Student: The target is a rhodanese-like protein from Alphaproteobacteria.

Target sequence: MNKTMKDFVAESRQKTQGSVEAANADGLVLDVREAHELDEDGRVPDAVHVPRGFLEAKADVTNEGGEKALHAAHSSGRPVHVLCASGARASLAAATLDEMGYIAQPIEGGLEGWREAGRPVEGGKAGSE

Starting binder: NFLLNLNPNAIAVEASRGASEEERRGISMAYRLAKRLKKELGLSEEEQKRLLIALIFIVKMLFGSPESKKAAKKAAKKSQ

Co-folded model of the target and the binder:
């Protein structure tokens, strides 16, 4: 029996026991979207950007080439609040970070929830095709 | 707030609410230690949670504010 995305998300949410609402996401915001999504849809000010595919390498505290802001959150115990477009990728990413010793939760609703909560978003392309 | 009703990650999140930097460091270390011991000793999730809560109590006694220590002592007495 092959796992679906829904199965992986369900397993990931079991590990982290849910999510954090965007209004309360005051830890380190980690954006796991692809770079073009930030260019097209905007970015959260002061968020650390690590695309989902680089996460394990950048989050590994033994990797000198990793993301220093993320490693600092690991050592300080600062919660990592993970952002994607709608929440599914963030759920998977938060579970990965949890296995690596982080205190991590996905941000409910992703960037969409972030905007709905009135939190700042910078940039992004106007209009669409 | 019943910490035993939460998963280990949520326990660490709740314990870190309003915590000082030193407390958060200690809580994160306690969280990682409890996870390692669960794996190495084959603990149940319930045993992991009880270990984590005990470690967090120690962290708050060592590094917590007076308010944090008072809350931790009150919670410990309720579990007796």
């Amino acid at each position: 029996m092959n796992k679906t995305m829904k199965d992986f998300v369900a397993e990931s949410r079991q590990k982290t026991q849910g999510s954090v609402e965007a209004a309360n996401a005051d830890g380190l915001v980690l954006d796991v979207r692809e770079a073009h999504e930030l260019d097209e849809d905007g970015r959260v000010p002061d968020a650390v950007h690590v695309p989902r595919g680089f996460l394990e390498a950048k989050a590994d505290v033994t990797n000198e080439g990793g993301e220093k802001a993320l490693h600092a959150a690991h050592s300080s115990g600062r919660p990592v609040h993970v952002l994607c477009a709608s929440g599914a990728r963030a759920s998977l990413a938060a579970a990965t970070l949890d296995e690596m010793g982080y205190i991590a939760q996905p941000i409910e609703g992703g960037l969409e929830g972030w905007r709905e909560a009135g939190r700042p978003v910078e940039g992004g392309k106007a209009g669409s095709e | 707030n019943f910490l035993l009703n939460l998963n280990p990650n949520a326990i660490a999140v709740e314990a870190s609410r309003g915590a000082s930097e030193e407390e958060r460091r200690g809580i994160s270390m306690a969280y990682r230690l409890a996870k390692r011991l669960k794996k190495e000793l084959g603990l149940s999730e319930e045993e992991q949670k009880r270990l984590l809560i005990a470690l967090i109590f120690i962290v708050k006694m060592l590094f917590g504010s007076p308010e944090s220590k008072k809350a931790a002592k009150k919670a410990a007495k309720k579990s007796q």

Every structure and binding effect we discuss is computed, not measured.

What does Asn7Pro/Arg25Ile do to the binder?

Tutor: It comes out far ahead in the prediction and becomes the current lead. Loop residue Asn7 hydrogen-bonds to target Gln14 and Gln17, whereas proline rests against Gln17, perhaps stiffening the approach to helix 1. In helix 2, Ile25 still touches target Ser76 but loses arginine's backbone hydrogen bond. Binder Arg17 also gains bonds to target Asn24 and Asp26. Neither swap can take sole credit.

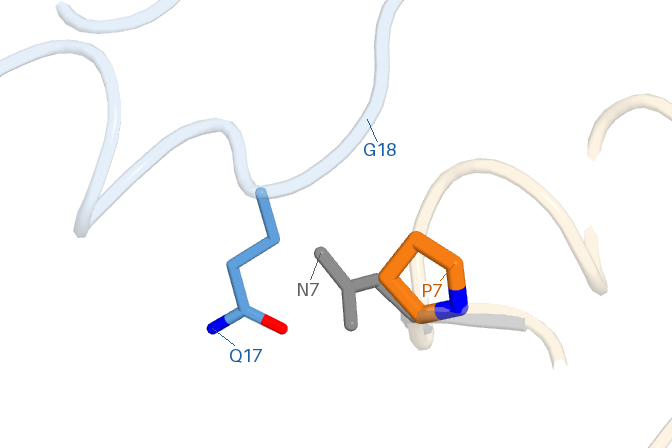
Asn7Pro near target Gln17 and Gly18, with the old binder laid onto the new pose; old side chains are gray, new ones orange and target residues blue. Throughout, dashed lines are the polar contacts of just the one model drawn; the text follows the consensus of the predictions, so the two can differ.

Student: What about Val13Ile/Arg17Lys/Arg24Trp?

Tutor: This variant is expected to reduce affinity. Lysine keeps its charge but loses Arg17's salt bridge to target Asp26 and hydrogen bond to Asn24, possibly for lack of arginine's reach. Ile13 trades target Pro79 and His81 for Ile103. Trp24 covers more of the target's Gly77–Pro79 loop, apparently without compensating.

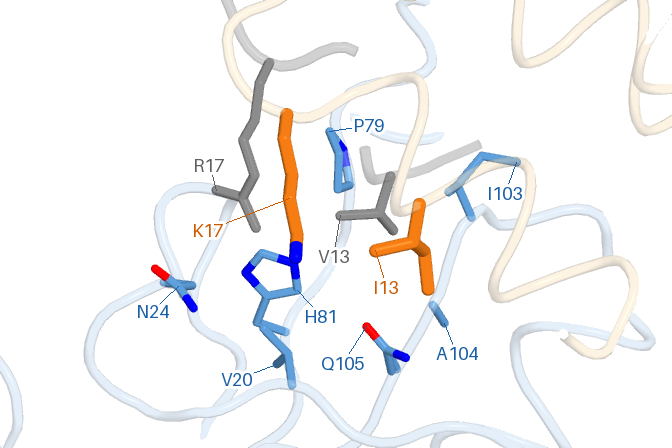
Val13Ile and Arg17Lys with target Asn24, Pro79, His81, Ile103 and Gln105.

Student: And Asn9Phe/Ser28Lys?

Tutor: The pair is predicted to be strongly deleterious, leaving no reliable binding pose. Phenylalanine cannot replace the hydrogen bond from Asn9, in helix 1, to the backbone of target Ala104. Ser28 only grazes target Gly77 and Ile103, but a long lysine might crowd them.

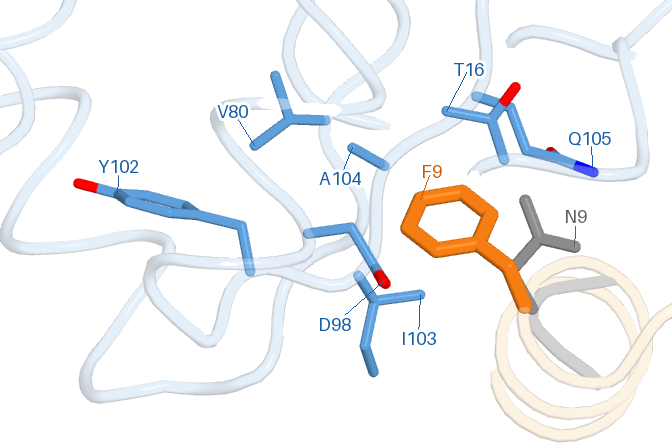
Asn9Phe near target Thr16, Ile103 and Ala104, laid onto the earlier pose.

Student: How does Pro7Asp/Arg32Lys/Glu45Lys fare?

Tutor: It falls far behind in the prediction. Lys32 touches target Gly101 but lacks arginine's hydrogen bonds to the His74 and Gly101 backbones, a plausible cost. Asp7 still meets target Gln17, and position 45, in helix 3, remains peripheral.

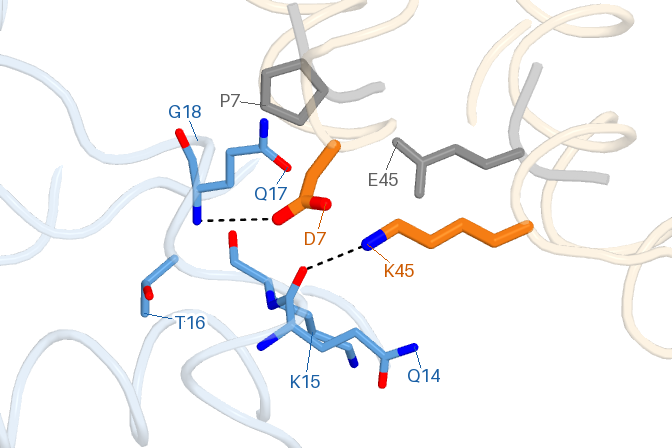
Pro7Asp and Glu45Lys beside target Gln14 through Gly18.

Student: What about Arg32Pro alone?

Tutor: It is predicted to be harmful. Both hydrogen bonds to the target backbone vanish, and proline makes no lasting contact. It may also distort helix 2.

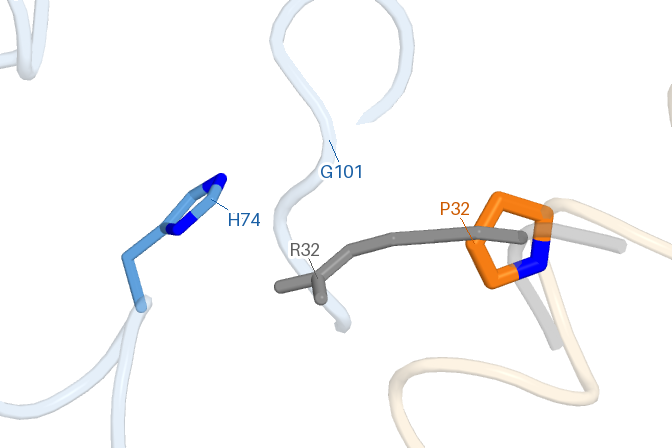
Arg32Pro with target His74 and Gly101.

Student: And Ala12Gln?

Tutor: Affinity is expected to drop sharply, and the pose becomes uncertain. Ala12 in helix 1 lies against target Ile103, a hydrophobic spot that probably has no room for a longer, polar side chain.

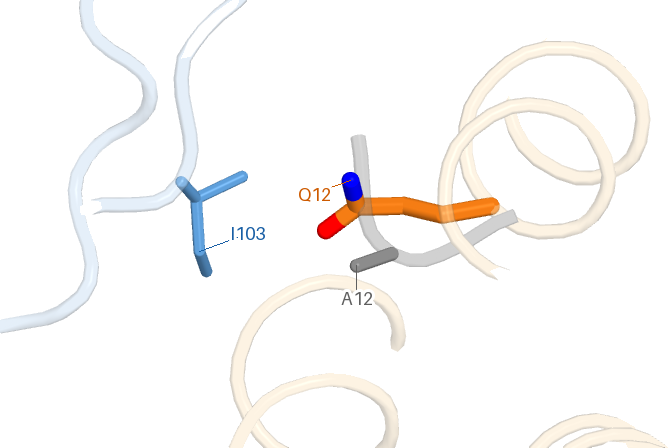
Ala12Gln beside target Ile103.

Student: What happens with Ala10Gln/Ala12Tyr/Glu21Asn?

Tutor: The variant comes out far behind in the prediction, without a dependable pose. Ala10 only brushes target Gln105, and Glu21 touches Ser76. A bulky Tyr12 against target Ile103 fits the crowding explanation, though the three swaps cannot be separated.

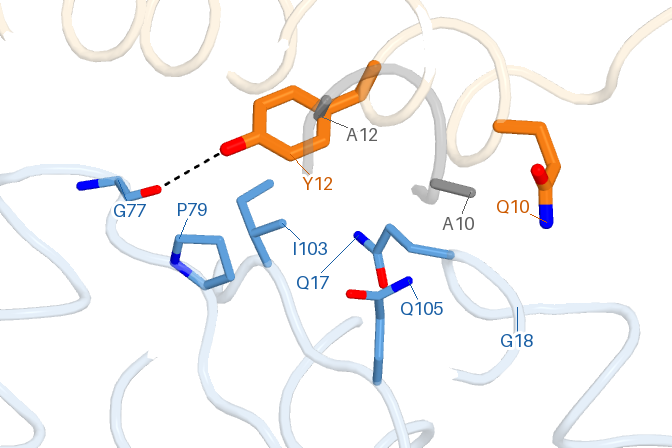
Ala12Tyr and Ala10Gln near target Pro79, Ile103 and Gln105.

Student: And Ala10Gln/Ser16Tyr/Ser28Gly?

Tutor: This combination is expected to enhance affinity, and all three swaps enter the current lead. Gln10 reaches far enough to hydrogen-bond with target Gln105. Ser16 in helix 1 touches only target Pro79, while tyrosine's ring spreads across Gly77, Arg78 and Pro79. Gly28 stays at the margin, as serine does. The new bond and broader packing are both plausible contributors.

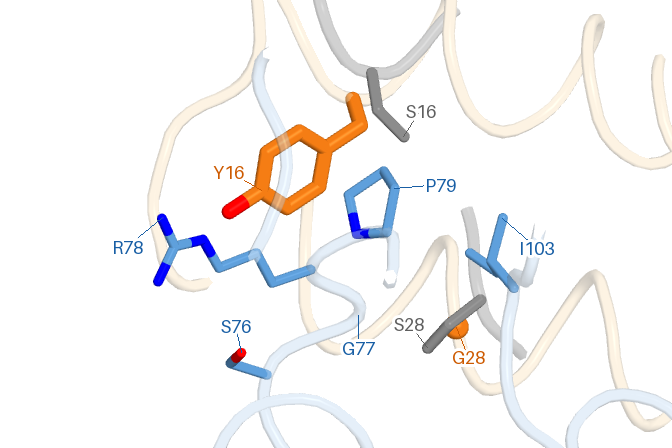
Ser16Tyr and Ser28Gly with target Ser76 through Pro79 and Ile103.

Student: What does Pro7Ala/Tyr16Ser do?

Tutor: It is predicted to be deleterious. Serine gives up the ring's coverage and just skims target Gly77. Ala7 keeps target Gln17 but loses Gly18, and binder Gln10 loses its hydrogen bond. Either swap could be responsible.

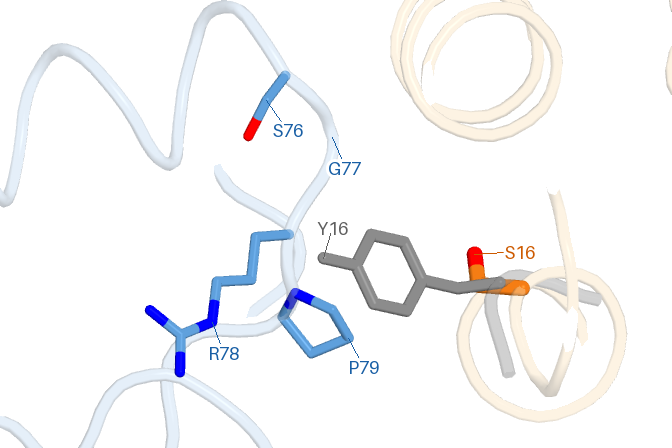
Tyr16Ser beside target Ser76 through Pro79.

Student: How about Tyr31Thr?

Tutor: That swap is predicted to be very harmful, and no convincing pose remains. Tyr31 in helix 2 hydrogen-bonds to target Asp98 while leaning on Ile103. Threonine has a hydroxyl too, but is probably too short for either job.

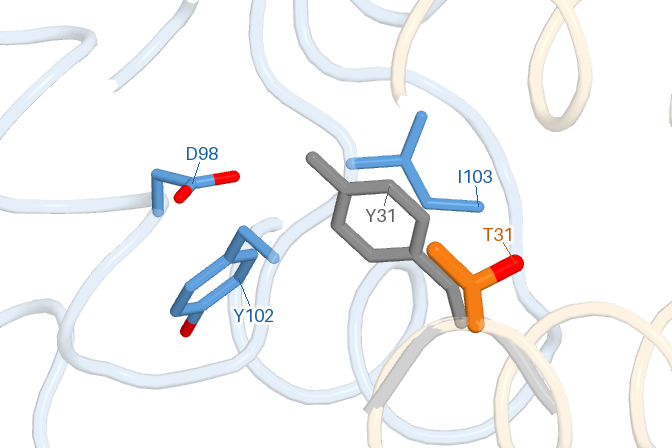
Tyr31Thr near target Asp98, Tyr102 and Ile103, laid onto the earlier pose.

Student: And Asn9Tyr/Gln10His?

Tutor: A large loss of affinity is expected, with the pose again unresolved. In the current lead, Asn9 hydrogen-bonds to the backbones of target Thr16, Gly18 and Ala104, and Gln10 to Gln105. Both variants with a ring at position 9 fare badly, suggesting that a compact amide fits best, although each carries another swap.

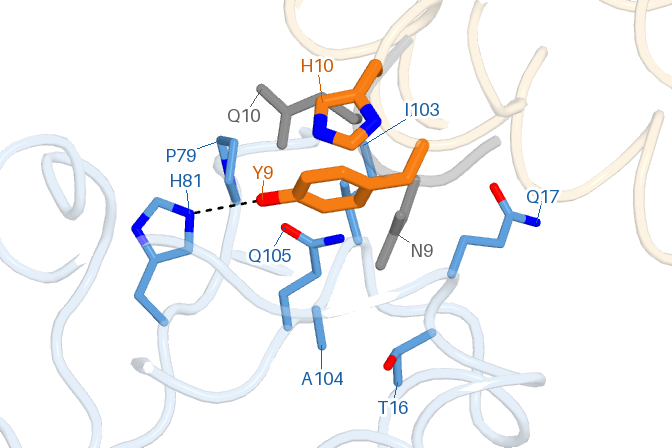
Asn9Tyr and Gln10His with target Thr16, Gln17, Ala104 and Gln105.

Student: What about Pro8Val/Ala12Lys/Glu45Gln?

Tutor: It trails far behind in the prediction and yields no trustworthy pose. Pro8 and Glu45 both touch target Gln17, so either swap could matter. Still, Ala12Lys is the likeliest cause, since it puts a long, charged side chain against target Ile103.

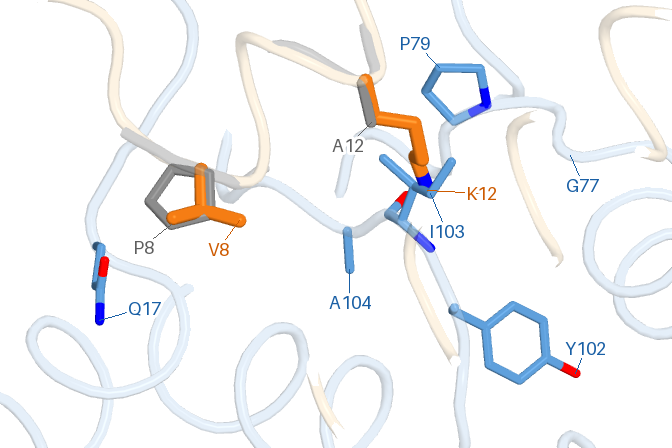
Ala12Lys and Pro8Val near target Gln17 and Ile103, laid onto the earlier pose.

Student: And Pro7Asn by itself?

Tutor: Restoring asparagine is predicted to be highly deleterious, and the pose loses its definition. Pro7 nestles against target Gln17 and Gly18, and its rigidity may hold the loop in place. The starting binder does dock with Asn7, so the effect seems to depend on the other residues.

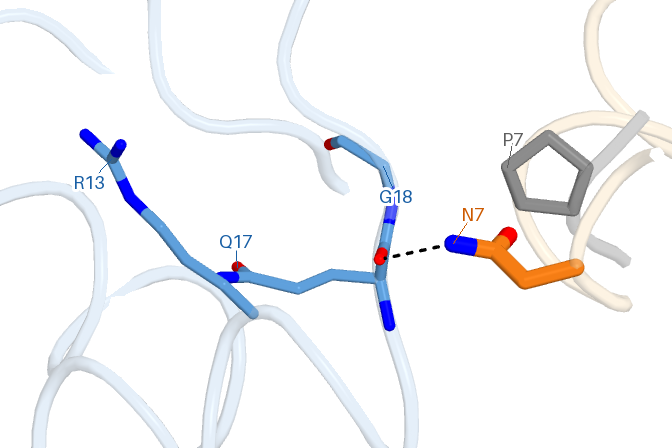
Pro7Asn with target Arg13, Gln17 and Gly18.

Student: How does Tyr31Leu/Arg32Met do?

Tutor: It is expected to reduce affinity greatly, with no credible pose. These hydrophobic side chains cannot supply Tyr31's hydrogen bond to target Asp98 or Arg32's bonds to His74 and Gly101. Packing alone seems insufficient here.

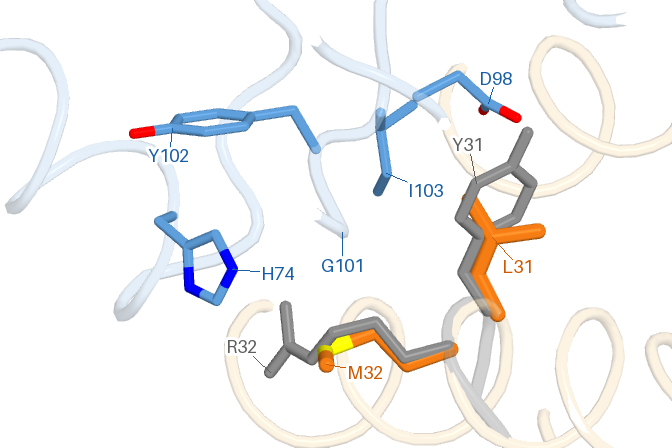
Tyr31Leu and Arg32Met near target His74, Asp98, Gly101 and Ile103, laid onto the earlier pose.

Student: What about Tyr16Trp?

Tutor: It comes out ahead in the prediction and is now the current lead. Tryptophan keeps target Arg78 and Pro79 and exchanges Gly77 for Asp26, against which binder Arg17 now also packs. The larger ring system probably covers this surface better.

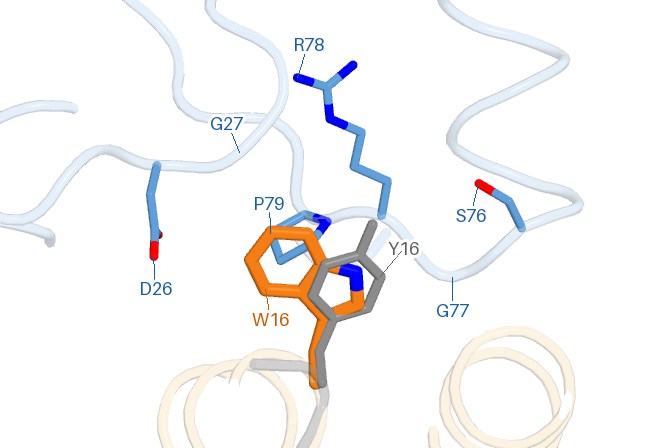
Tyr16Trp with target Asp26, Gly27 and Ser76 through Pro79.

Student: And Arg17Tyr/Ile25Pro/Lys35Leu?

Tutor: Together they are predicted to be very harmful. Two salt bridges disappear: Arg17 to target Asp26, and Lys35, in helix 2, to target Asp98. Pro25 also loses the backbone hydrogen bond that Ile25 makes to target Ser76 in the current lead. Tyr17 and Trp16 find new hydrogen bonds to the target backbone, but apparently cannot make up the difference.

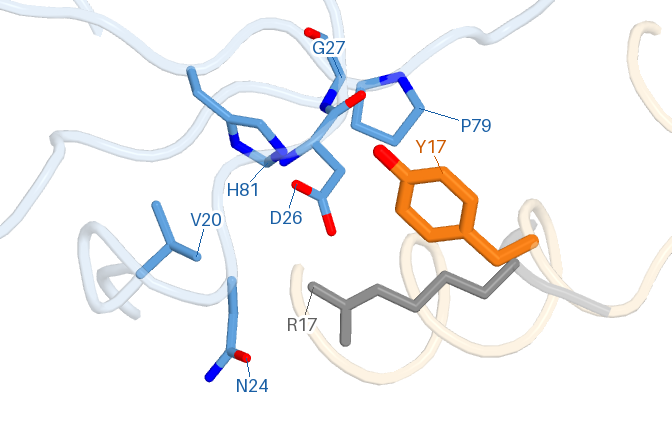
Arg17Tyr near target Asn24, Asp26, Gly27 and Pro79.

Student: What does Arg36Gln do?

Tutor: It is predicted to be neutral, so the current lead stays. Neither side chain makes lasting contact with the target, which probably explains the lack of change.

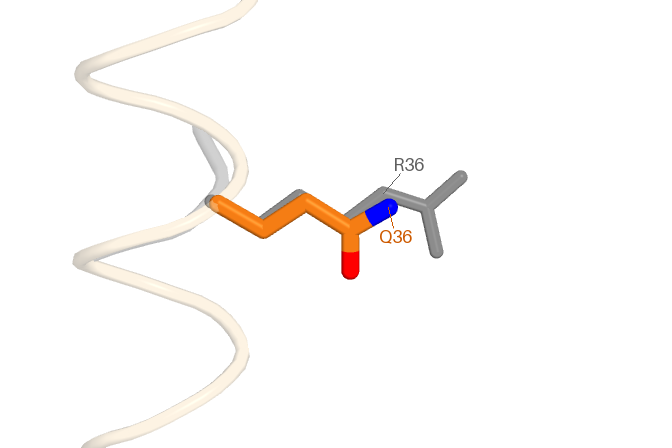
Arg36Gln, with no target residue close enough to draw.

Student: Which design is best overall?

Tutor: The one carrying Asn7Pro/Ala10Gln/Ser16Trp/Arg25Ile/Ser28Gly, which is far ahead of the start in the prediction and has a confidently modelled interface.

Its sequence is: NFLLNLPPNQIAVEAWRGASEEERIGIGMAYRLAKRLKKELGLSEEEQKRLLIALIFIVKMLFGSPESKKAAKKAAKKSQ

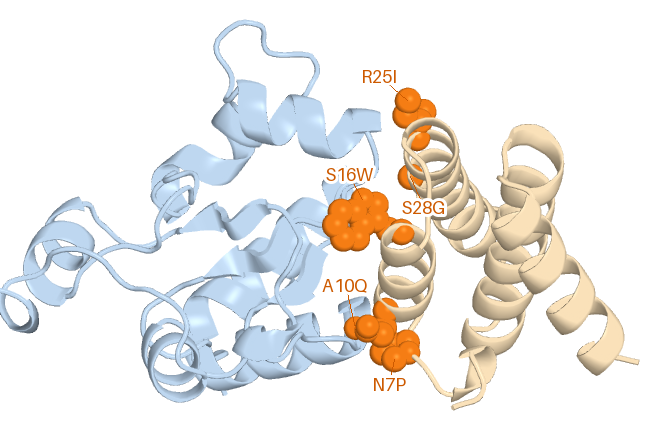
The final complex, with the target pale blue, the binder pale orange and side chains that differ from the start as orange spheres.

Student: So what does this target want from a binder?

Tutor: The predictions favor a rigid proline at binder position 7 against target Gln17 and Gly18, tiny Ala12 against Ile103, and a large aromatic at 16, preferably tryptophan, over Arg78 and Pro79. They also favor Tyr31, which combines packing with a hydrogen bond to target Asp98, and Arg32, which bonds to the His74 and Gly101 backbones.

The evidence is less direct for positions changed only in combination. There the predictions favor amides at 9 and 10, facing the target's Ala104–Gln105 strand, and Arg17 and Lys35 paired with target Asp26 and Asp98. They argue against enlarging position 12, putting rings at 9, placing proline at 25 or 32, and trading hydrogen bonds or salt bridges for hydrophobic contact alone.